# Side-chain swaps in a nanobody against a GIY-YIG nuclease family protein

The target is a GIY-YIG nuclease family protein from Oscillospiraceae.

Target sequence: MDVKTRKKEILKEYKERAITGGAYVITNKVTGKMLLMCETDLKGSQNRFNFMSMTGSCFNSKLQKDWNEFGARSFTFTILEELEMKETQNIVEFKEDLKILEELWREKLGEDKLY

Starting nanobody, numbered sequentially along the chain: QVQLVESGGGLVQAGGSLRLSCAASGFTLSDYSVAWFRRAPGKEREFVAAIFPTGGETFYTDSVKGRFTISRDHAKNTVSLQMNSLRPEDTAVYYCAAMKPPSGNNSPGGSVYWGQGTRVTVSA

A model of the two together, with the target as the first chain:
Amino acid sequence: MDVKTRKKEILKEYKERAITGGAYVITNKVTGKMLLMCETDLKGSQNRFNFMSMTGSCFNSKLQKDWNEFGARSFTFTILEELEMKETQNIVEFKEDLKILEELWREKLGEDKLY
Amino acid sequence: QVQLVESGGGLVQAGGSLRLSCAASGFTLSDYSVAWFRRAPGKEREFVAAIFPTGGETFYTDSVKGRFTISRDHAKNTVSLQMNSLRPEDTAVYYCAAMKPPSGNNSPGGSVYWGQGTRVTVSA
């Protein structure tokens, strides 16, 4: 398979890939505190964290105080669980599933460890 | 050659408006996360506003919410910052920065490209 054909296949796969949502945490490595988030597009979530980390900026008000005190390098991004939107769901129904997922993870992680 | 260039800075009276532009050459900004930062004399660089490629989601620092608007122009390959109701404390050199999101598993994020800055002075 030549390079041009392979590039066309990669572009097609990128355009057709499903949006994967789910649960993730941003962890303060110094304190062990975690920000739990459930969002519809984990690739978007990762991108925002990477931008914050590389530029030293914080877009999240719950993290802002500790981000300023401990620095961007004290924080990590970890996916906890992926959830794909089913063909039979609309975005509203998918967001409802994500709320349930967040409640389950909040109980599992413990409220005292969360931002 | 890859380049980001800011423009649109200048001197303006308090309450006035300016529109900054961040233009890319050598690459397409539409796939990039883009943010504006500013540095006032004697101060550290601070975040102002960001726009992300997926969904066009935007973020603002609290002191500029409701006054500043970040937007993309895909045809011109630019990102703009519309600054309204300017105050003397908005005086700074404004920089744009762009980063391409990582692609594929275990791919590191791309480098951050920075412009050289455009000066904004807001007089009382």
């Amino acid at each position: 398979m030549d390079v041009k054909t392979r590039k066309k296949e990669i572009l097609k796969e990128y355009k057709e890939r499903a949006i994967t949502g789910g649960a993730y945490v941003i962890t303060n490595k110094v304190t062990g505190k975690m920000l739990l988030m459930c969002e519809t597009d984990l690739k978007g979530s990762q991108n925002r964290f990477n931008f914050m980390s590389m530029t030293g900026s914080c877009f999240n008000s719950k993290l802002q105080k500790d981000w300023n005190e401990f620095g961007a390098r004290s924080f990590t991004f970890t996916i906890l669980e992926e959830l794909e939107m089913k063909e039979t769901q609309n975005i509203v129904e998918f967001k409802e599933d994500l709320k349930i997922l967040e409640e389950l993870w909040r109980e599992k992680l413990g409220e005292d460890k969360l931002y | 050659q890859v380049q980001l260039v800011e423009s649109g800075g200048g001197l303006v009276q308090a309450g006035g408006s300016l529109r900054l532009s961040c233009a890319a050459s050598g690459f397409t900004l539409s796939d990039y996360s883009v943010a504006w930062f500013r540095r006032a004399p004697g101060k550290e660089r601070e975040f102002v506003a960001a726009i992300f490629p997926t969904g066009g989601e935007t973020f603002y620092t609290d002191s500029v919410k409701g006054r500043f608007t970040i937007s993309r122009d895909h045809a011109k390959n630019t990102v703009s910052l519309q600054m309204n109701s300017l105050r003397p404390e908005d005086t700074a050199v404004y920089y744009c920065a762009a980063m391409k999101p990582p692609s594929g598993n275990n791919s590191p994020g791309g480098s951050v490209y920075w412009g050289q800055g455009t000066r904004v002075t807001v007089s009382a």

All structures and binding effects here are computed predictions, and experiments might show something different.

## p.Ala35Tyr and p.Pro101Lys

Swapping these CDR1 and CDR3 residues is expected to reduce affinity, so the starting design remains the baseline. Binder Ala35 rests against target Phe51, and binder Pro101 against target Asn47. Tyrosine may crowd the aromatic ring, but the mutant cannot be placed reliably, and neither swap can be blamed alone.

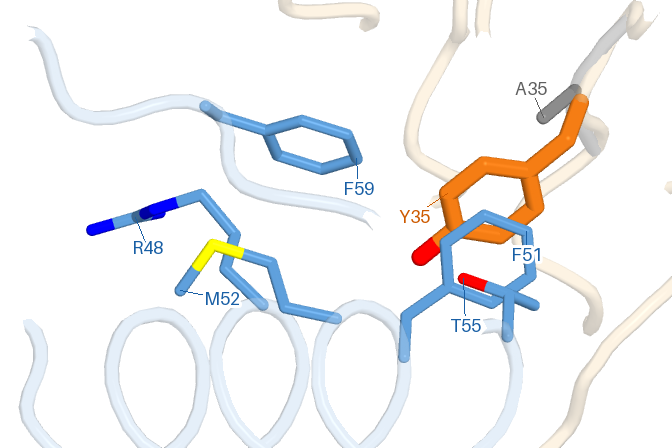
The p.Ala35Tyr swap is overlaid on the baseline pose, with the old side chain gray, the new one orange and target residues, including Phe51 and Thr55, blue. The close-ups each come from a single predicted structure, whose polar contacts are dashed; only those that persist from model to model count as bonds in the text.

## p.Ser33Asn

This CDR1 mutant outperforms in silico and becomes the baseline. Like the serine it replaces, binder Asn33 hydrogen-bonds to target Asn47 and lies against target Phe51. The longer amide may reach these partners more comfortably, although the unchanged contacts do not themselves explain the gain.

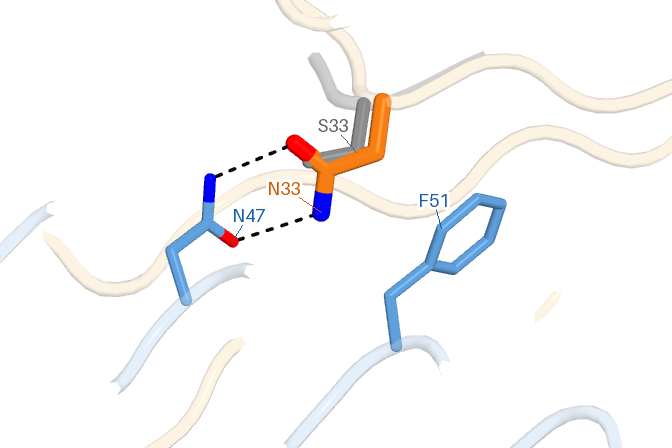
The p.Ser33Asn swap is shown with target Asn47 and Phe51.

## p.Thr54Arg and p.Phe59Val

Together these CDR2 swaps are predicted to stabilize the complex, and both are carried forward. Binder Thr54 has no lasting partner, whereas the long, positively charged Arg54 forms a salt bridge with target Asp41.

Binder Phe59 lies against target Arg48 and the target's own Phe59, but the smaller valine only grazes the latter. Binder Ala50 also loses contact with target Phe59, and binder Pro102 eases away from target Asn47. The new charge pair may outweigh the lost packing, though the swaps are not tested separately.

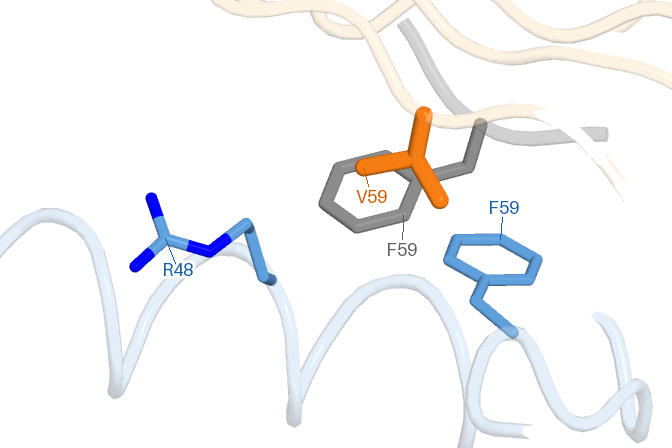
The binder's p.Phe59Val swap is shown with target Arg48 and Phe59.

## p.Gly110Ser

Predicted affinity is essentially unchanged by this CDR3 swap, which is not kept. Glycine and serine alike only brush target Met54, so the added hydroxyl appears to find nothing useful to do.

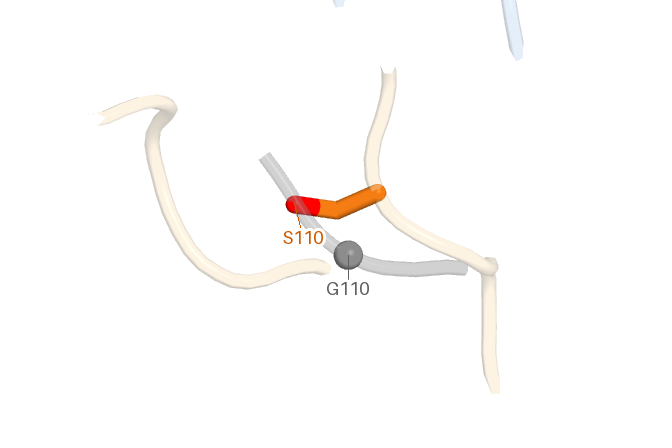
The p.Gly110Ser swap is shown with no target residue near enough to draw.

## p.Asn33Ser and p.Ala97Ile

This mutant greatly underperforms the baseline in silico and yields no dependable pose. The first swap undoes the earlier gain beside target Asn47. The second puts a branched side chain in CDR3, where binder Ala97 just reaches target Phe51, and may add crowding to that loss.

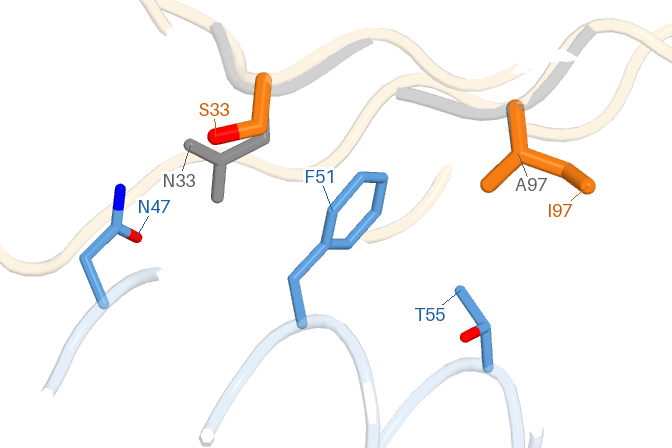
The p.Asn33Ser and p.Ala97Ile swaps are overlaid on the baseline pose near target Asn47, Phe51 and Thr55.

## p.Ala35Trp

Tryptophan at this CDR1 position is predicted to destabilize the complex severely, and the baseline stands. It still contacts target Phe51, but the nanobody shifts. Binder Phe37, Met99 and Val112 lose their respective contacts with target Ser57, Asn50 and Thr55. The indole seems to act as a wedge where alanine's methyl group lets the surfaces close.

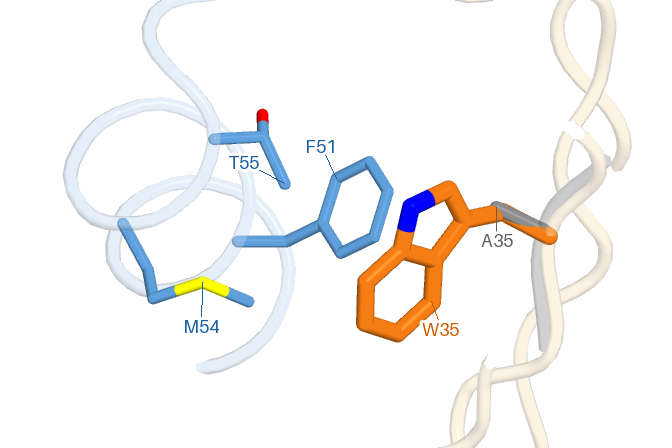
The p.Ala35Trp swap is shown with target Phe51, Met54 and Thr55, the old binder overlaid on the new pose.

## p.Pro53Val

This CDR2 swap is expected to reduce affinity and is dropped. Binder Pro53 only skims target Asn47, and valine has no consistent partner. Elsewhere, binder Arg54 gains contact with target Lys43, while binder Pro101 and Val112 part from target Asn47 and Thr55. Proline's ring restricts the backbone, so its contribution is probably to loop shape.

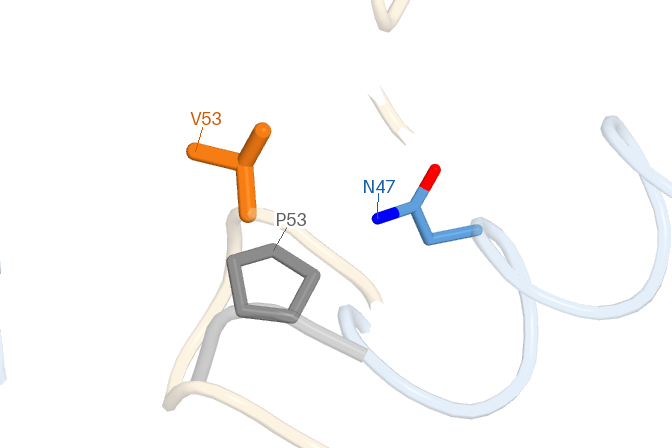
The p.Pro53Val swap is shown with target Asn47.

## p.Ala35Phe

The phenylalanine mutant underperforms by a wide margin in silico, so alanine stays. Binder Ala35 fits against target Phe51, whereas the mutant has no trustworthy placement. Aromatic rings can pair favorably, but only where there is room, and this site appears to offer too little.

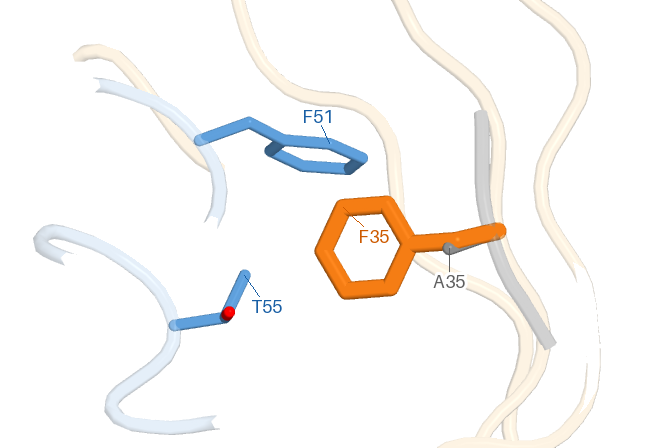
The p.Ala35Phe swap is overlaid on the baseline pose beside target Phe51 and Thr55.

## p.Phe52His and p.Pro102Leu

A large loss of affinity is predicted for this pair, and neither swap is kept. In CDR2, binder Phe52 nestles among target Arg48, Phe51 and Phe59, while in CDR3 binder Pro102 lightly meets target Asn47 and Asn50. The smaller, more polar histidine may fill the aromatic site poorly, but with paired swaps and an uncertain pose this remains an inference.

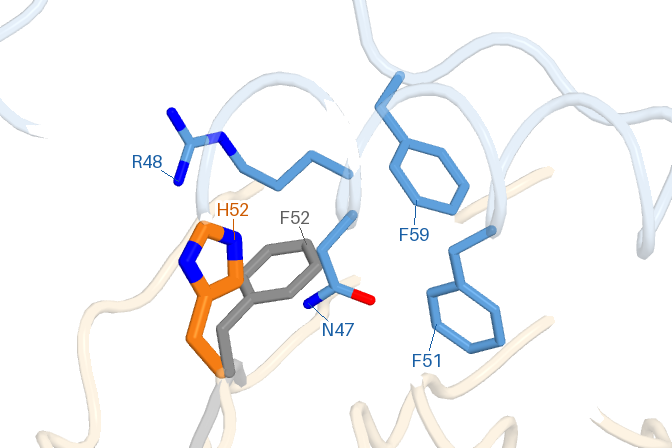
The p.Phe52His swap is overlaid on the baseline pose among target Asn47, Arg48, Phe51 and Phe59.

## p.Asn33Leu and p.Glu57Asp

These swaps are predicted to destabilize the complex greatly, leaving the baseline in place. Leucine cannot make the side-chain hydrogen bond that binder Asn33 offers target Asn47. Aspartate keeps the charge of binder Glu57 in CDR2 but may be too short for its salt bridge with target Arg48. No reliable pose emerges to distinguish these explanations.

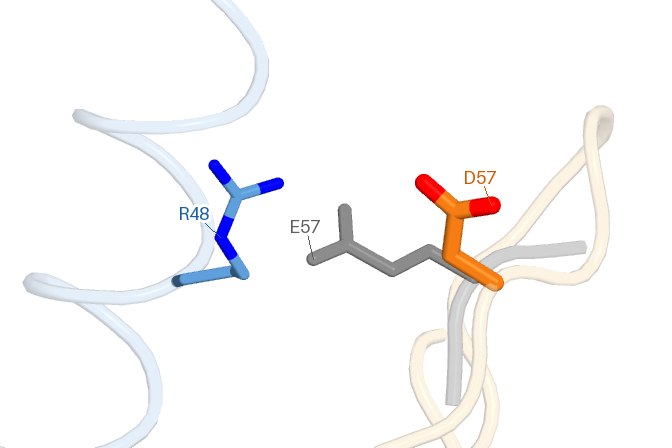
The p.Glu57Asp swap is overlaid on the baseline pose beside target Arg48.

## p.Asn33Phe and p.Arg54Ser

In silico, this mutant falls far below the baseline and is discarded. Its binding geometry is unresolved, but the swaps remove both the amide that bonds to target Asn47 and the charge that pairs with target Asp41. Either loss could matter, as could the added bulk near target Phe51.

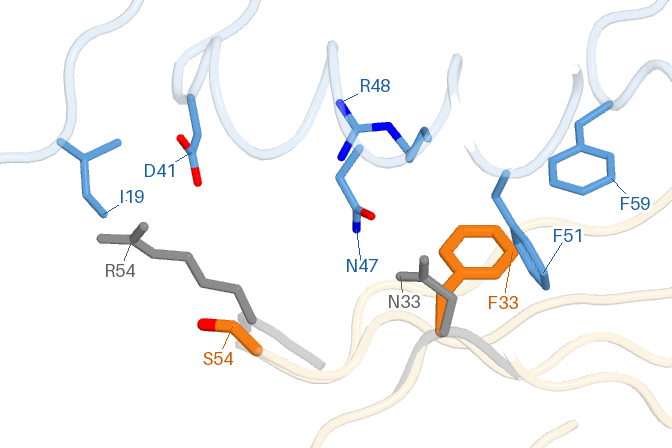
The p.Asn33Phe and p.Arg54Ser swaps are overlaid on the baseline pose, with target residues including Asp41, Asn47 and Phe51.

## p.Asn33Trp and p.Phe52His

This combination is expected to reduce affinity sharply and is not adopted. Binder Asn33 and Phe52 both lean on target Phe51, so enlarging one and making the other more polar plausibly spoils the fit around that ring. The mutant's own contacts cannot be assigned with confidence.

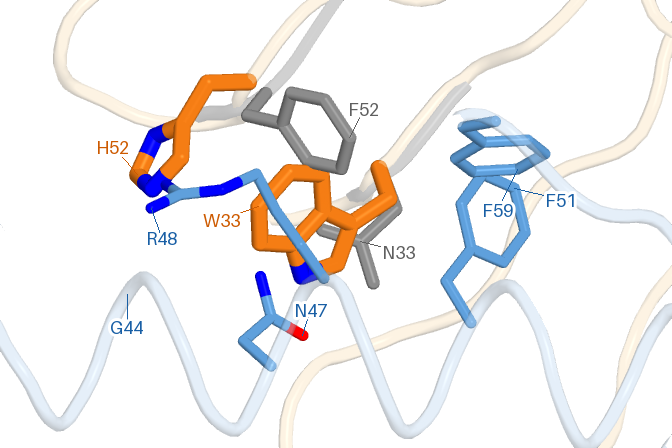
The p.Asn33Trp and p.Phe52His swaps are overlaid on the baseline pose, with target residues including Asn47, Arg48 and Phe51.

## p.Ala35Met and p.Ala97Ile

Enlarging both alanines is predicted to destabilize the complex strongly, and the baseline holds. Both originally sit near target Phe51, but the mutant adopts a different pose, with binder Met35 against target Ile100 and Leu104 and binder Ile97 grazing target Ile100. The move suggests that the original site cannot accommodate the extra volume.

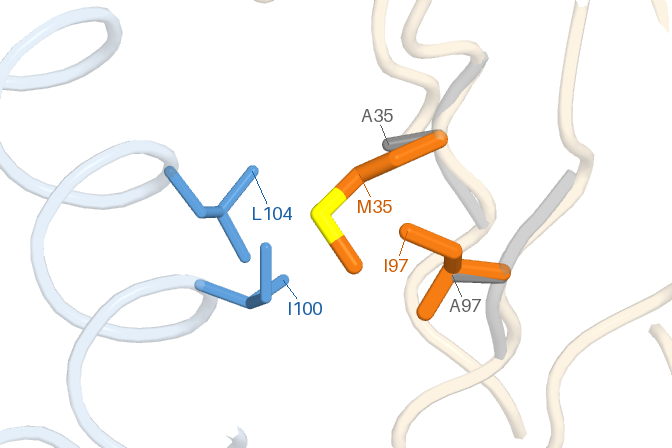
The p.Ala35Met and p.Ala97Ile swaps are shown with target Ile100 and Leu104, the old binder overlaid on the new pose.

## p.Pro102Asn and p.Gly110Met

This CDR3 pair is expected to enhance affinity and becomes the baseline. Where binder Pro102 makes only glancing contact, Asn102 forms backbone hydrogen bonds with target Asn47 and Asn50. Binder Met110, like the glycine before it, hardly reaches target Met54.

Along the binder loop, Ser103 now meets target Lys43, Gly104 makes a backbone hydrogen bond with target Asn50, and Asn106 settles against that same residue. Binder Met99 and Pro101 give up contacts with target Asn50 and Asn47, respectively. Removing proline frees a backbone NH and may let the loop refit, although a contribution from methionine cannot be excluded.

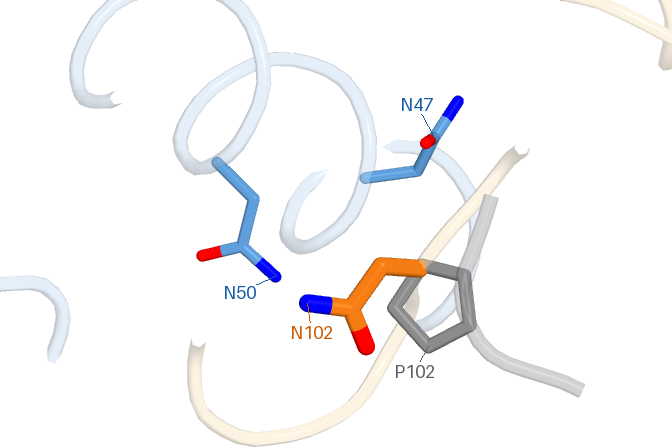
The p.Pro102Asn swap is shown with target Asn47 and Asn50.

## p.Val59Ile and p.Asn106Tyr

This mutant roughly matches the baseline in silico and is not retained. Binder Val59 now rests on target Phe59, whereas isoleucine only brushes that ring and target Arg48. Tyrosine loses the hold of binder Asn106 on target Asn50 and Met54, but binder Met99 regains target Asn50, perhaps compensating.

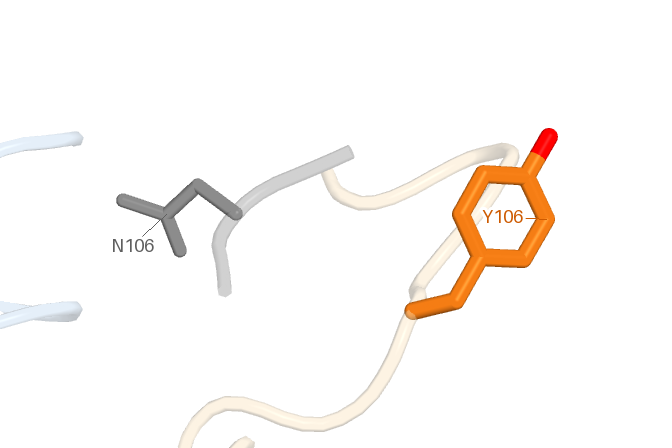
The p.Asn106Tyr swap is shown with the old binder overlaid on the new pose and no target residue near enough to draw.

## p.Pro53Val

On the current baseline, this swap is expected to reduce affinity greatly, so proline stays. Neither residue has a steady target partner. Binder Arg54 again gains target Lys43, but binder Ser103 loses it, and the backbone hydrogen bonds from binder Asn102 and Gly104 to target Asn50 disappear. A change in CDR2 thus seems able to unsettle CDR3.

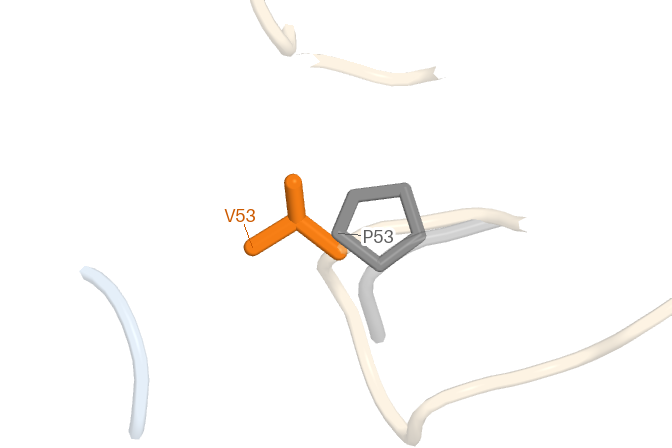
The p.Pro53Val swap is shown with no target residue in drawing range.

## p.Arg54Ser and p.Asn102Leu

The predicted stability of the complex is about the same with this pair, and the baseline is kept. Binder Leu102 preserves the backbone hydrogen bonds with target Asn47 and Asn50, suggesting that they do not require asparagine. It also lies against target Asn50, which binder Asn106 releases.

Binder Arg54 pairs with target Asp41 and hydrogen-bonds to the backbone of target Arg17, whereas serine bonds only to Arg17. Binder Asp31 gains contact with target Leu11 and a salt bridge with target Lys15, which may offset the loss.

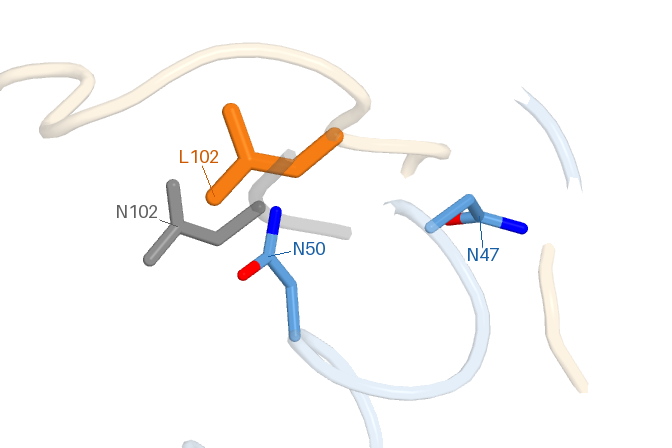
The p.Asn102Leu swap is shown with target Asn47 and Asn50.

## The resulting design

The best design carries p.Ser33Asn, p.Thr54Arg, p.Phe59Val, p.Pro102Asn and p.Gly110Met. It far outperforms the starting nanobody in silico, and its interface is predicted with moderate confidence.

Final sequence: QVQLVESGGGLVQAGGSLRLSCAASGFTLSDYNVAWFRRAPGKEREFVAAIFPRGGETVYTDSVKGRFTISRDHAKNTVSLQMNSLRPEDTAVYYCAAMKPNSGNNSPGMSVYWGQGTRVTVSA

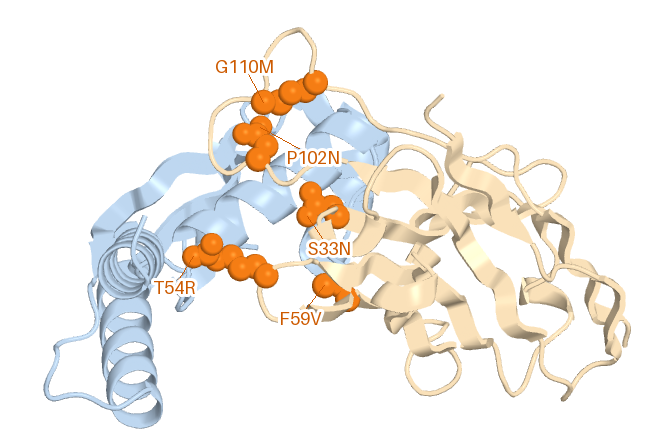
The whole final complex shows the target in pale blue, the binder in pale orange and side chains that differ from the start as orange spheres.

## What the target wants from a binder

The predictions favor a close, largely nonpolar fit around target Phe51, Met54, Thr55 and Phe59. The binder supplies it through aromatic Phe52, aliphatic Ala35, Val59, Met99 and Val112, and framework Phe37, Phe47 and Trp114.

Polar contacts complete the modelled site. Asparagine is preferred at binder position 33, facing target Asn47, and binder Glu57 pairs with target Arg48. Binder Arg54 complements target Asp41, though it appears replaceable when other contacts compensate. In CDR3, either asparagine or leucine at position 102 supports backbone bonding to target Asn47 and Asn50.

The clearest predicted liabilities are enlarging binder Ala35 and replacing binder Pro53 with valine. Large hydrophobic residues at binder position 33, histidine at 52, aspartate at 57 and isoleucine at 97 are also disfavored, with less certainty because each appears only alongside another swap.